The target is PurS, a subunit of phosphoribosylformylglycinamidine synthase from Prochlorococcus: MDQFEVKVFIRLRPSVLDPAGEAIKSASSKLGVEGIKSLRIGKMIEVKIEGNKEGDIKEKIDILCDRLFANTVIEDFEYSIKKL

The starting binder is a nanobody: DVQLVESGGGLVQPGGSLRLSCAASGRTVSKYSMGWFRQAPGKAREFVVAISRLGNIFDAVSLEGRFTISRDNAKNTVYLQINSLRPEDTAVYYCASAEERRGHQVNDEDDYDYWGQGTLVTVSS

The predicted pose of the binder on its target:
């Protein structure tokens, strides 16, 4: 079995409102930080996973992203797979 | 029609630097994943660096940060800055773009849909 490192980035689509990002932007102004034009939050998930080949890892990561890591109705995901 | 045209290749000395350009037409470079791959003589094409449509930068660990991607949205162009050139960097360099999709493996050439013709970089040995 080989070891793989997967970095997954998940972001709301640009057309989707990000209430958490807006709340943080407002809080930043209260701290005296001005000039923020926009602020949006995303997720980065680091996964170490073992398998025989990268194709098998890709299949598992797609399942996890589609069913667990992301709300695919409003979010997009992307990742890289590196053999360790 | 999506077209990607690489330029800027040539003969360079070891330790030098080079900037490659990828002019795009038929799509806006800021809205799609854009990547650079290279193929040395007799070798498989390999991933170099990409900037995703989400704005994240992915690079090959083995290249030790010597390769930097950037984009100029006004010129609809993506650049590859190559520093500290070595003879093993001799290759044809390809620009590639992926269609919009919900999920994307940024360092897998099979996830890229459009390719340029390539530009040759030769580093003297």
């Amino acid at each position: 079995m080989d070891q793989f490192e997967v970095k997954v980035f998940i972001r709301l689509r640009p057309s989707v409102l990000d209430p958490a990002g807006e709340a943080i932007k407002s809080a930043s102004s209260k701290l005296g930080v001005e000039g923020i034009k926009s602020l949006r939050i995303g997720k980065m998930i680091e996964v170490k996973i073992e398998g025989n080949k990268e194709g098998d890892i890709k299949e598992k990561i797609d399942i996890l992203c589609d069913r667990l890591f992301a709300n695919t109705v409003i979010e997009d995901f992307e990742y890289s797979i590196k053999k360790l | 029609d999506v077209q990607l045209v690489e330029s800027g290749g040539g003969l360079v000395q070891p330790g030098g630097s080079l900037r490659l350009s990828c002019a795009a037409s038929g799509r806006t470079v800021s809205k799609y994943s854009m990547g650079w791959f290279r193929q040395a003589p007799g070798k498989a094409r390999e991933f170099v660096v990409a900037i995703s449509r989400l704005g994240n930068i992915f690079d090959a660990v083995s290249l030790e940060g010597r390769f930097t991607i950037s984009r100029d949205n006004a010129k609809n162009t993506v650049y590859l800055q190559i520093n500290s050139l070595r003879p093993e960097d001799t290759a044809v360099y390809y620009c590639a773009s992926a269609e919009e999709r919900r999920g994307h493996q940024v360092n897998d050439e099979d996830d890229y849909d459009y390719w340029g013709q390539g530009t040759l970089v030769t580093v003297s040995s």

The site centers on the target strand from Glu75 to Lys82, with Phe9, Arg11 and the helix residues Glu54, Lys58 and Asp66 nearby. The nanobody meets it mainly through its CDR2 and CDR3 loops. Numbering is sequential along each chain and follows no antibody scheme. All structures and outcomes here are computed predictions, plausible but untested by experiment.

Q: Binder Arg102 forms a salt bridge with target Asp66, and binder Gln105 hydrogen-bonds to target Glu54. What comes of mutating Arg102 to Asp and Gln105 to Tyr?

A: The candidate ranks worse than the start and cannot be placed reliably. Repulsion between the new Asp and target Asp66 may contribute, though neither mutation is isolated.

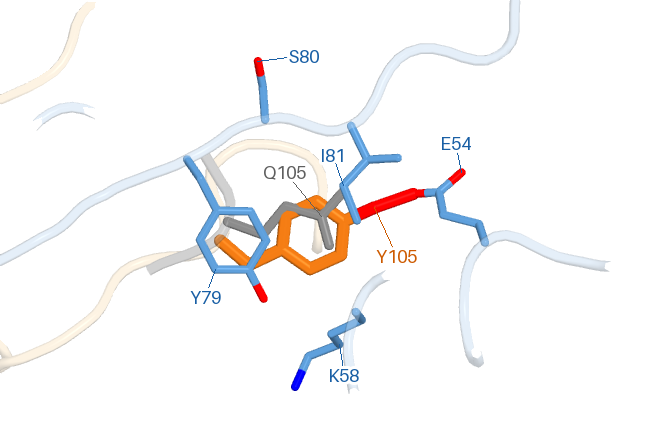
Gln105 to Tyr, with the old side chain gray, the new one orange, and target residues including Glu54 and Tyr79 blue. In every panel, a dashed line is a polar contact in that particular model; the text follows the consensus of the predictions, so the two can differ.

Q: Binder Gly103 grazes target Phe77, Asn107 bonds to the backbone of target Ile81, and Asp111 pairs with target Lys58. What about Gly103 to Phe, Asn107 to Ser and Asp111 to Asn?

A: The calculation strongly disfavors them. The binding geometry is uncertain, but crowding at 103 and a lost charge pair are possible causes.

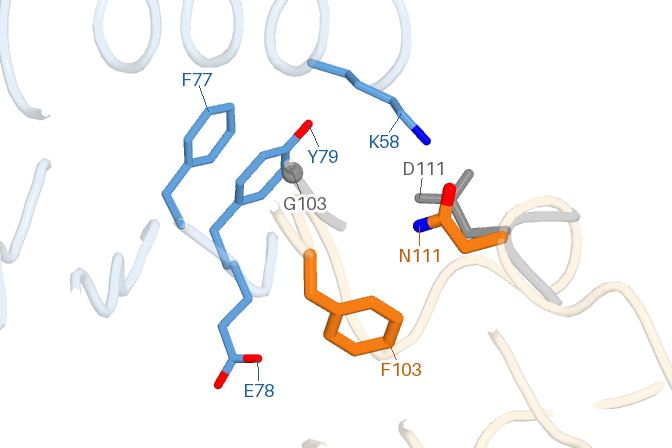
Gly103 to Phe and Asp111 to Asn, overlaid on the earlier pose near target Phe77 and Lys58.

Q: Binder Gln105 touches target Glu54, Tyr79 and Ile81. How does Gln105 to Glu fare?

A: It is predicted to bind worse. No dependable structure emerges, though an acid here would probably repel target Glu54.

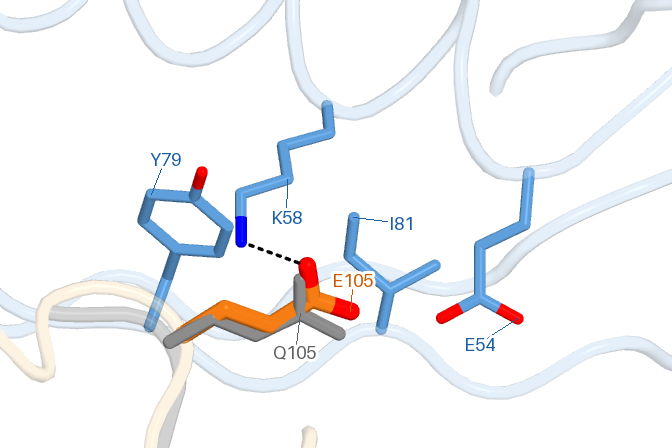
Gln105 to Glu beside target Glu54 and Lys58.

Q: Binder Val106 rests against target Glu78 and pairs backbones with target Tyr79. What does Val106 to Tyr do?

A: It ranks far worse, and its contacts are unresolved. The ring may be too bulky where the backbones meet.

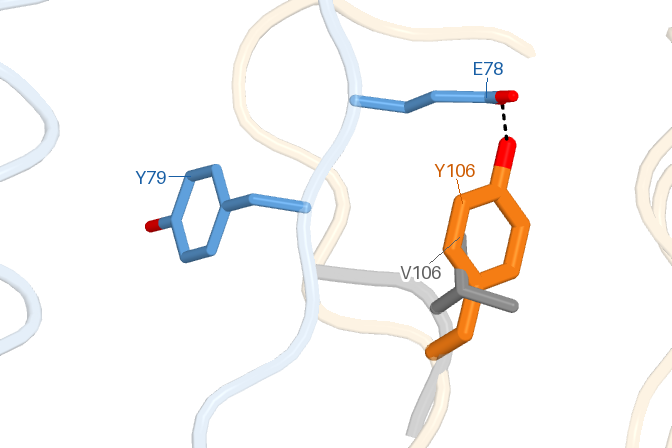
Val106 to Tyr near target Glu78 and Tyr79.

Q: Binder Asn56 contacts target Phe9 and Glu78, Asp59 brushes target Lys82, and Arg102 contacts target Asp66, Thr72 and Phe77. What follows from Asn56 to Ser, Asp59 to Ala and Arg102 to Lys?

A: The ranking is essentially unchanged, so the start remains the running best. Lys102 keeps arginine's contacts and adds a backbone bond to target Phe77. Ser56 bonds to target Arg11 instead, while binder Leu54 loses its bond there and contacts with target Lys82 fade. Gains and losses may cancel.

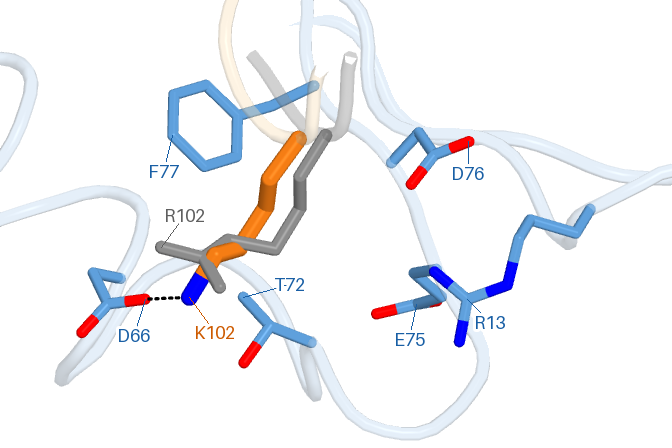
Arg102 to Lys among target Asp66, Thr72 and Phe77.

Q: Binder Ser52 hydrogen-bonds to target Glu78. What about Ser52 to Arg?

A: This is predicted to destabilize the complex greatly, with no trustworthy pose. Despite its complementary charge, arginine probably lacks room.

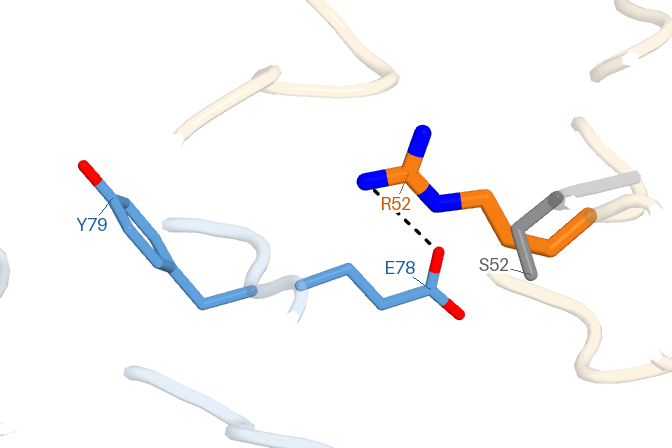
Ser52 to Arg beside target Glu78 and Tyr79.

Q: Binder Leu54 touches target Glu78 and makes a backbone hydrogen bond to target Arg11. How does Leu54 to Trp compare?

A: It is predicted to bind better and becomes the running best. The indole spreads over target Phe9, Ile10, Arg11, Asp76, Phe77 and Glu78, likely burying more of both strands. Binder Asp59 also gains a salt bridge to target Lys82.

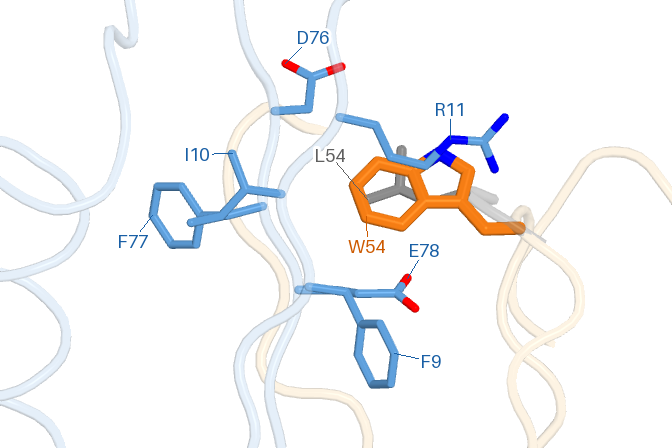
Leu54 to Trp with target Phe9, Arg11 and Glu78.

Q: Binder Asp59 now bonds to target Lys82, while Val106 lies against target Glu78. What of Asp59 to Pro with Val106 to Ala?

A: The pair ranks worse. Pro59 makes no lasting contact, and Ala106 keeps its backbone bond but loses its packing. Either loss could be responsible.

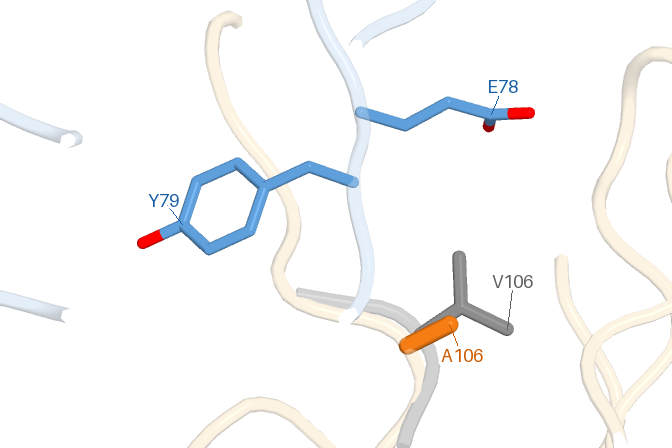
Val106 to Ala near target Glu78 and Tyr79.

Q: Binder Trp54 covers both target strands, and Glu100 sits near the like-charged target Asp76. What happens with Trp54 to Leu and Glu100 to Asp?

A: The calculation disfavors this candidate. Leu54 covers less, Asp100 has no steady partner, and the salt bridge to target Lys82 disappears. Given the earlier single mutation, losing tryptophan is the likely cause.

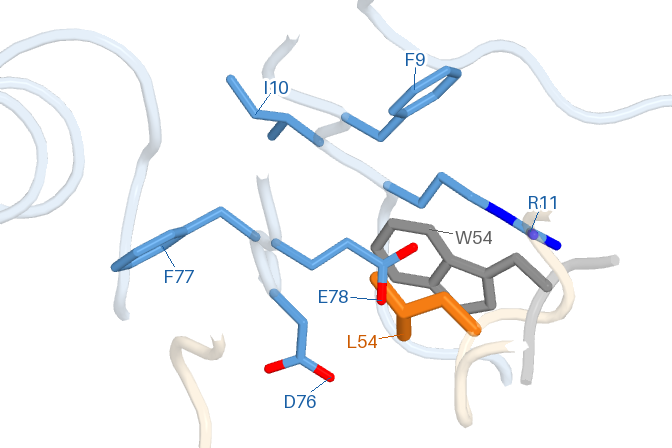
Trp54 to Leu with target Phe9, Arg11 and Glu78.

Q: Binder Phe58 lies on target Phe9, Glu78 and Ser80, and His104 pairs backbones with target Phe77 and Tyr79. How do Phe58 to Tyr and His104 to Tyr fare?

A: Together they are predicted to stabilize the complex, and both join the running best. Each keeps those contacts and adds a hydrogen bond to target Glu78, whose carboxylate suits hydroxyl donors. Their contributions cannot be separated.

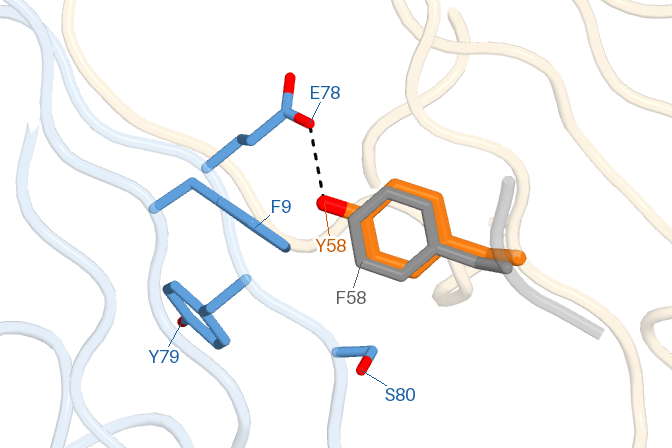
Phe58 to Tyr beside target Phe9, Glu78 and Ser80.

Q: In the running best, binder Arg102 bonds to the backbones of target Thr72 and Phe77 and lies near target Arg13. What does Arg102 to Tyr do?

A: It ranks better and is carried forward. Tyr102 hydrogen-bonds to target Asp66, rests on Thr72 and Phe77, and retains the backbone pairing. It plausibly fills this spot without repelling target Arg13.

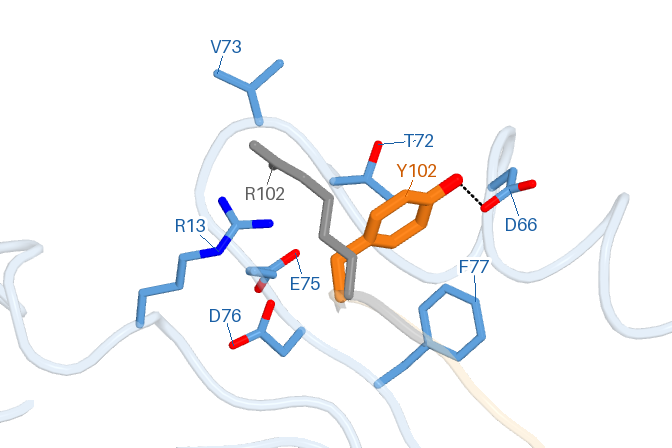
Arg102 to Tyr among target Arg13, Asp66 and Phe77.

Q: Binder Ser52 and Tyr104 both hydrogen-bond to target Glu78. What about Ser52 to Asn with Tyr104 to Val?

A: Predicted binding is far worse, and the pose is in doubt. Valine lacks a hydroxyl and asparagine may crowd position 52, so either could disturb the bonds around target Glu78.

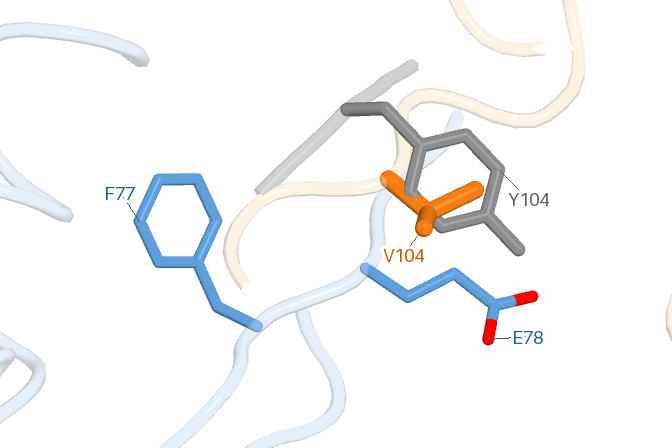
Tyr104 to Val near target Phe77 and Glu78.

Q: Binder Val106 still contacts target Glu78 and Tyr79. How does Val106 to Thr compare?

A: It ranks worse. Thr106 keeps these contacts and adds a hydrogen bond to the backbone of target Tyr79, so the contacts do not explain the result. Burying a polar group may be costly.

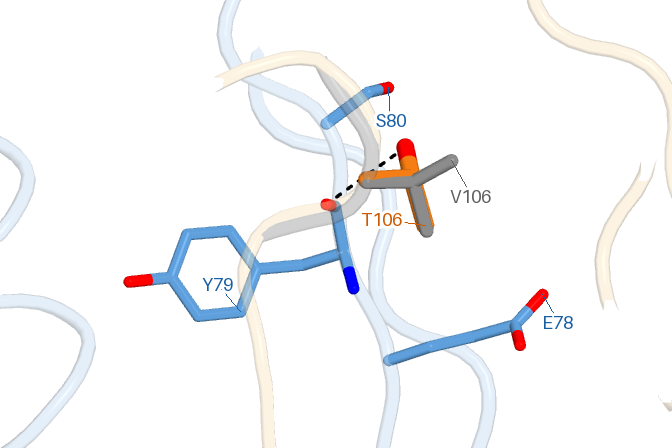
Val106 to Thr with target Glu78, Tyr79 and Ser80.

Q: Binder Gly103 only skims target Phe77. What comes of Gly103 to Thr?

A: It is heavily disfavored by the calculation. Thr103 presses against target Phe77, but binder Tyr104 loses its backbone bond to that residue. The loop may need glycine's small size or flexibility.

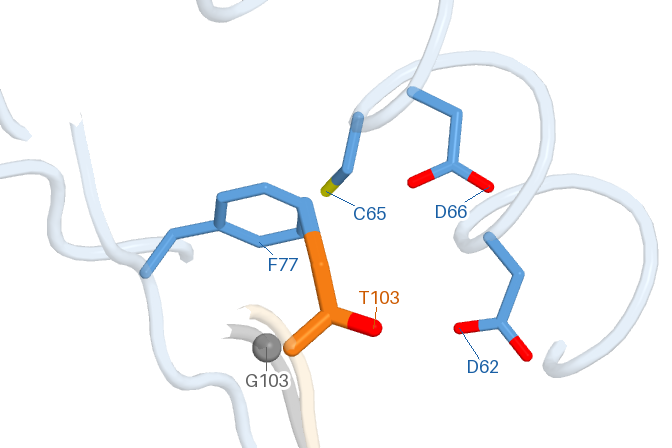
Gly103 to Thr near target Asp66 and Phe77.

Q: Binder Tyr102 bonds to target Asp66 and lies against Thr72 and Phe77. What does Tyr102 to Phe change?

A: The candidate is predicted to bind worse. Phe102 keeps the backbone pairing but trades the other contacts for target Arg13, suggesting that the hydroxyl anchors the ring.

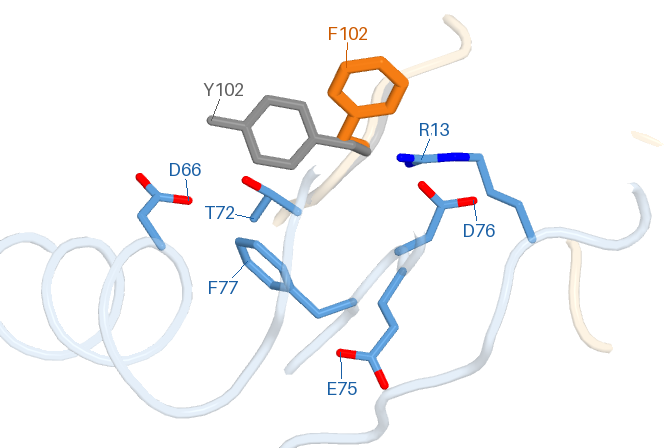
Tyr102 to Phe among target Arg13, Asp66 and Thr72.

Q: Binder Tyr102 and Tyr104 pair with the target strand, and Gln105 bonds to target Glu54 and Lys58. What of Tyr102 to Asn, Tyr104 to Lys and Gln105 to Tyr?

A: This combination ranks far worse. Tyr105 stays engaged, but Asn102 loses steady contact, Lys104 drops the backbone bond to target Phe77, and the salt bridges to target Lys58 vanish. The damage seems spread along CDR3.

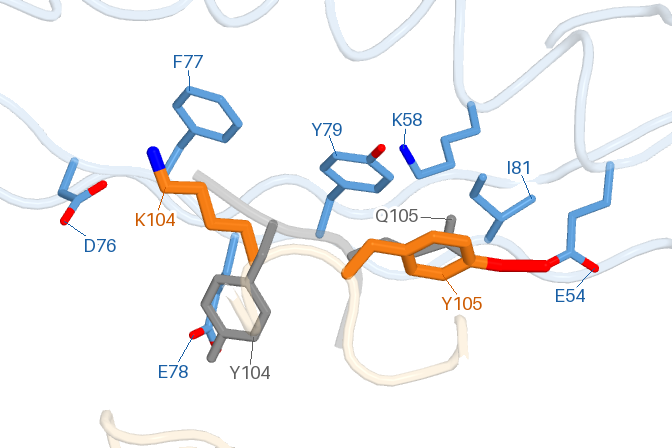
Gln105 to Tyr and Tyr104 to Lys with target Glu54, Lys58 and Phe77.

Q: Binder Ala98 and Glu100 have no stable target contacts, while Asp111 pairs with target Lys58. How do Ala98 to Ile, Glu100 to Tyr and Asp111 to Glu fare?

A: The calculation favors them, and all are kept. Tyr100 hydrogen-bonds to target Arg13 and Asp76, Glu111 preserves the salt bridge, and Ile98 still has no steady partner. Binder Arg53 gains bonds to target Phe77 and Glu78 as binder Tyr104 releases Glu78. Tyr100 may contribute, but no candidate isolates it.

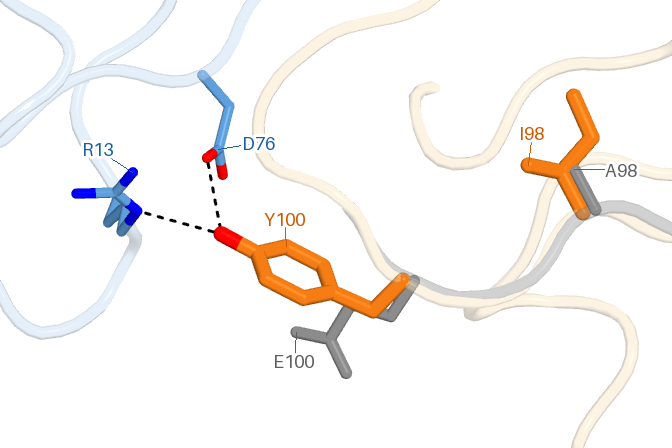
Glu100 to Tyr and Ala98 to Ile with target Arg13 and Asp76.

The overall best design carries Trp54, Tyr58, Ile98, Tyr100, Tyr102, Tyr104 and Glu111, and ranks far better than the start: DVQLVESGGGLVQPGGSLRLSCAASGRTVSKYSMGWFRQAPGKAREFVVAISRWGNIYDAVSLEGRFTISRDNAKNTVYLQINSLRPEDTAVYYCASIEYRYGYQVNDEDEYDYWGQGTLVTVSS

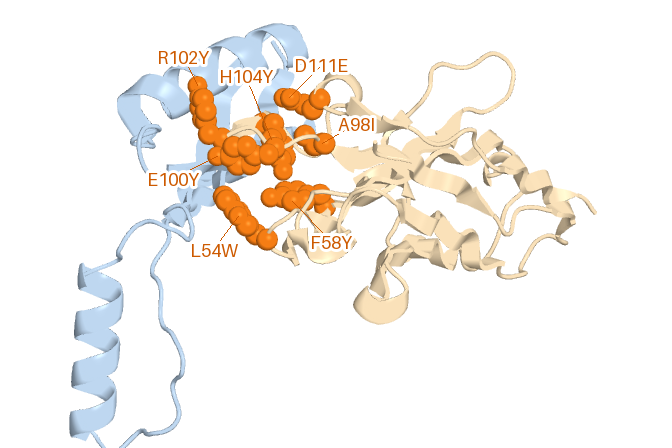
The final complex, with the target pale blue, the binder pale orange and the mutated side chains as orange spheres.

Against this target, the predictions favor a binder whose CDR3 backbone, at 102, 104 and 106, pairs with target Phe77 and Tyr79. The clearest side-chain preferences are a broad aromatic at 54 and a tyrosine at 102 that reaches target Asp66. Tyrosines at 58, 100 and 104 are favored within combinations. The best design also keeps acids at 59, 108 and 111 facing target Lys82 and Lys58.

The predictions also favor keeping a small hydrogen-bonding serine at binder position 52, glycine at 103, neutral glutamine at 105 and compact, nonpolar valine at 106. They argue against enlarging 52 or 103, removing the hydroxyl at 102, placing an acid beside target Glu54, and making 106 bulky or polar.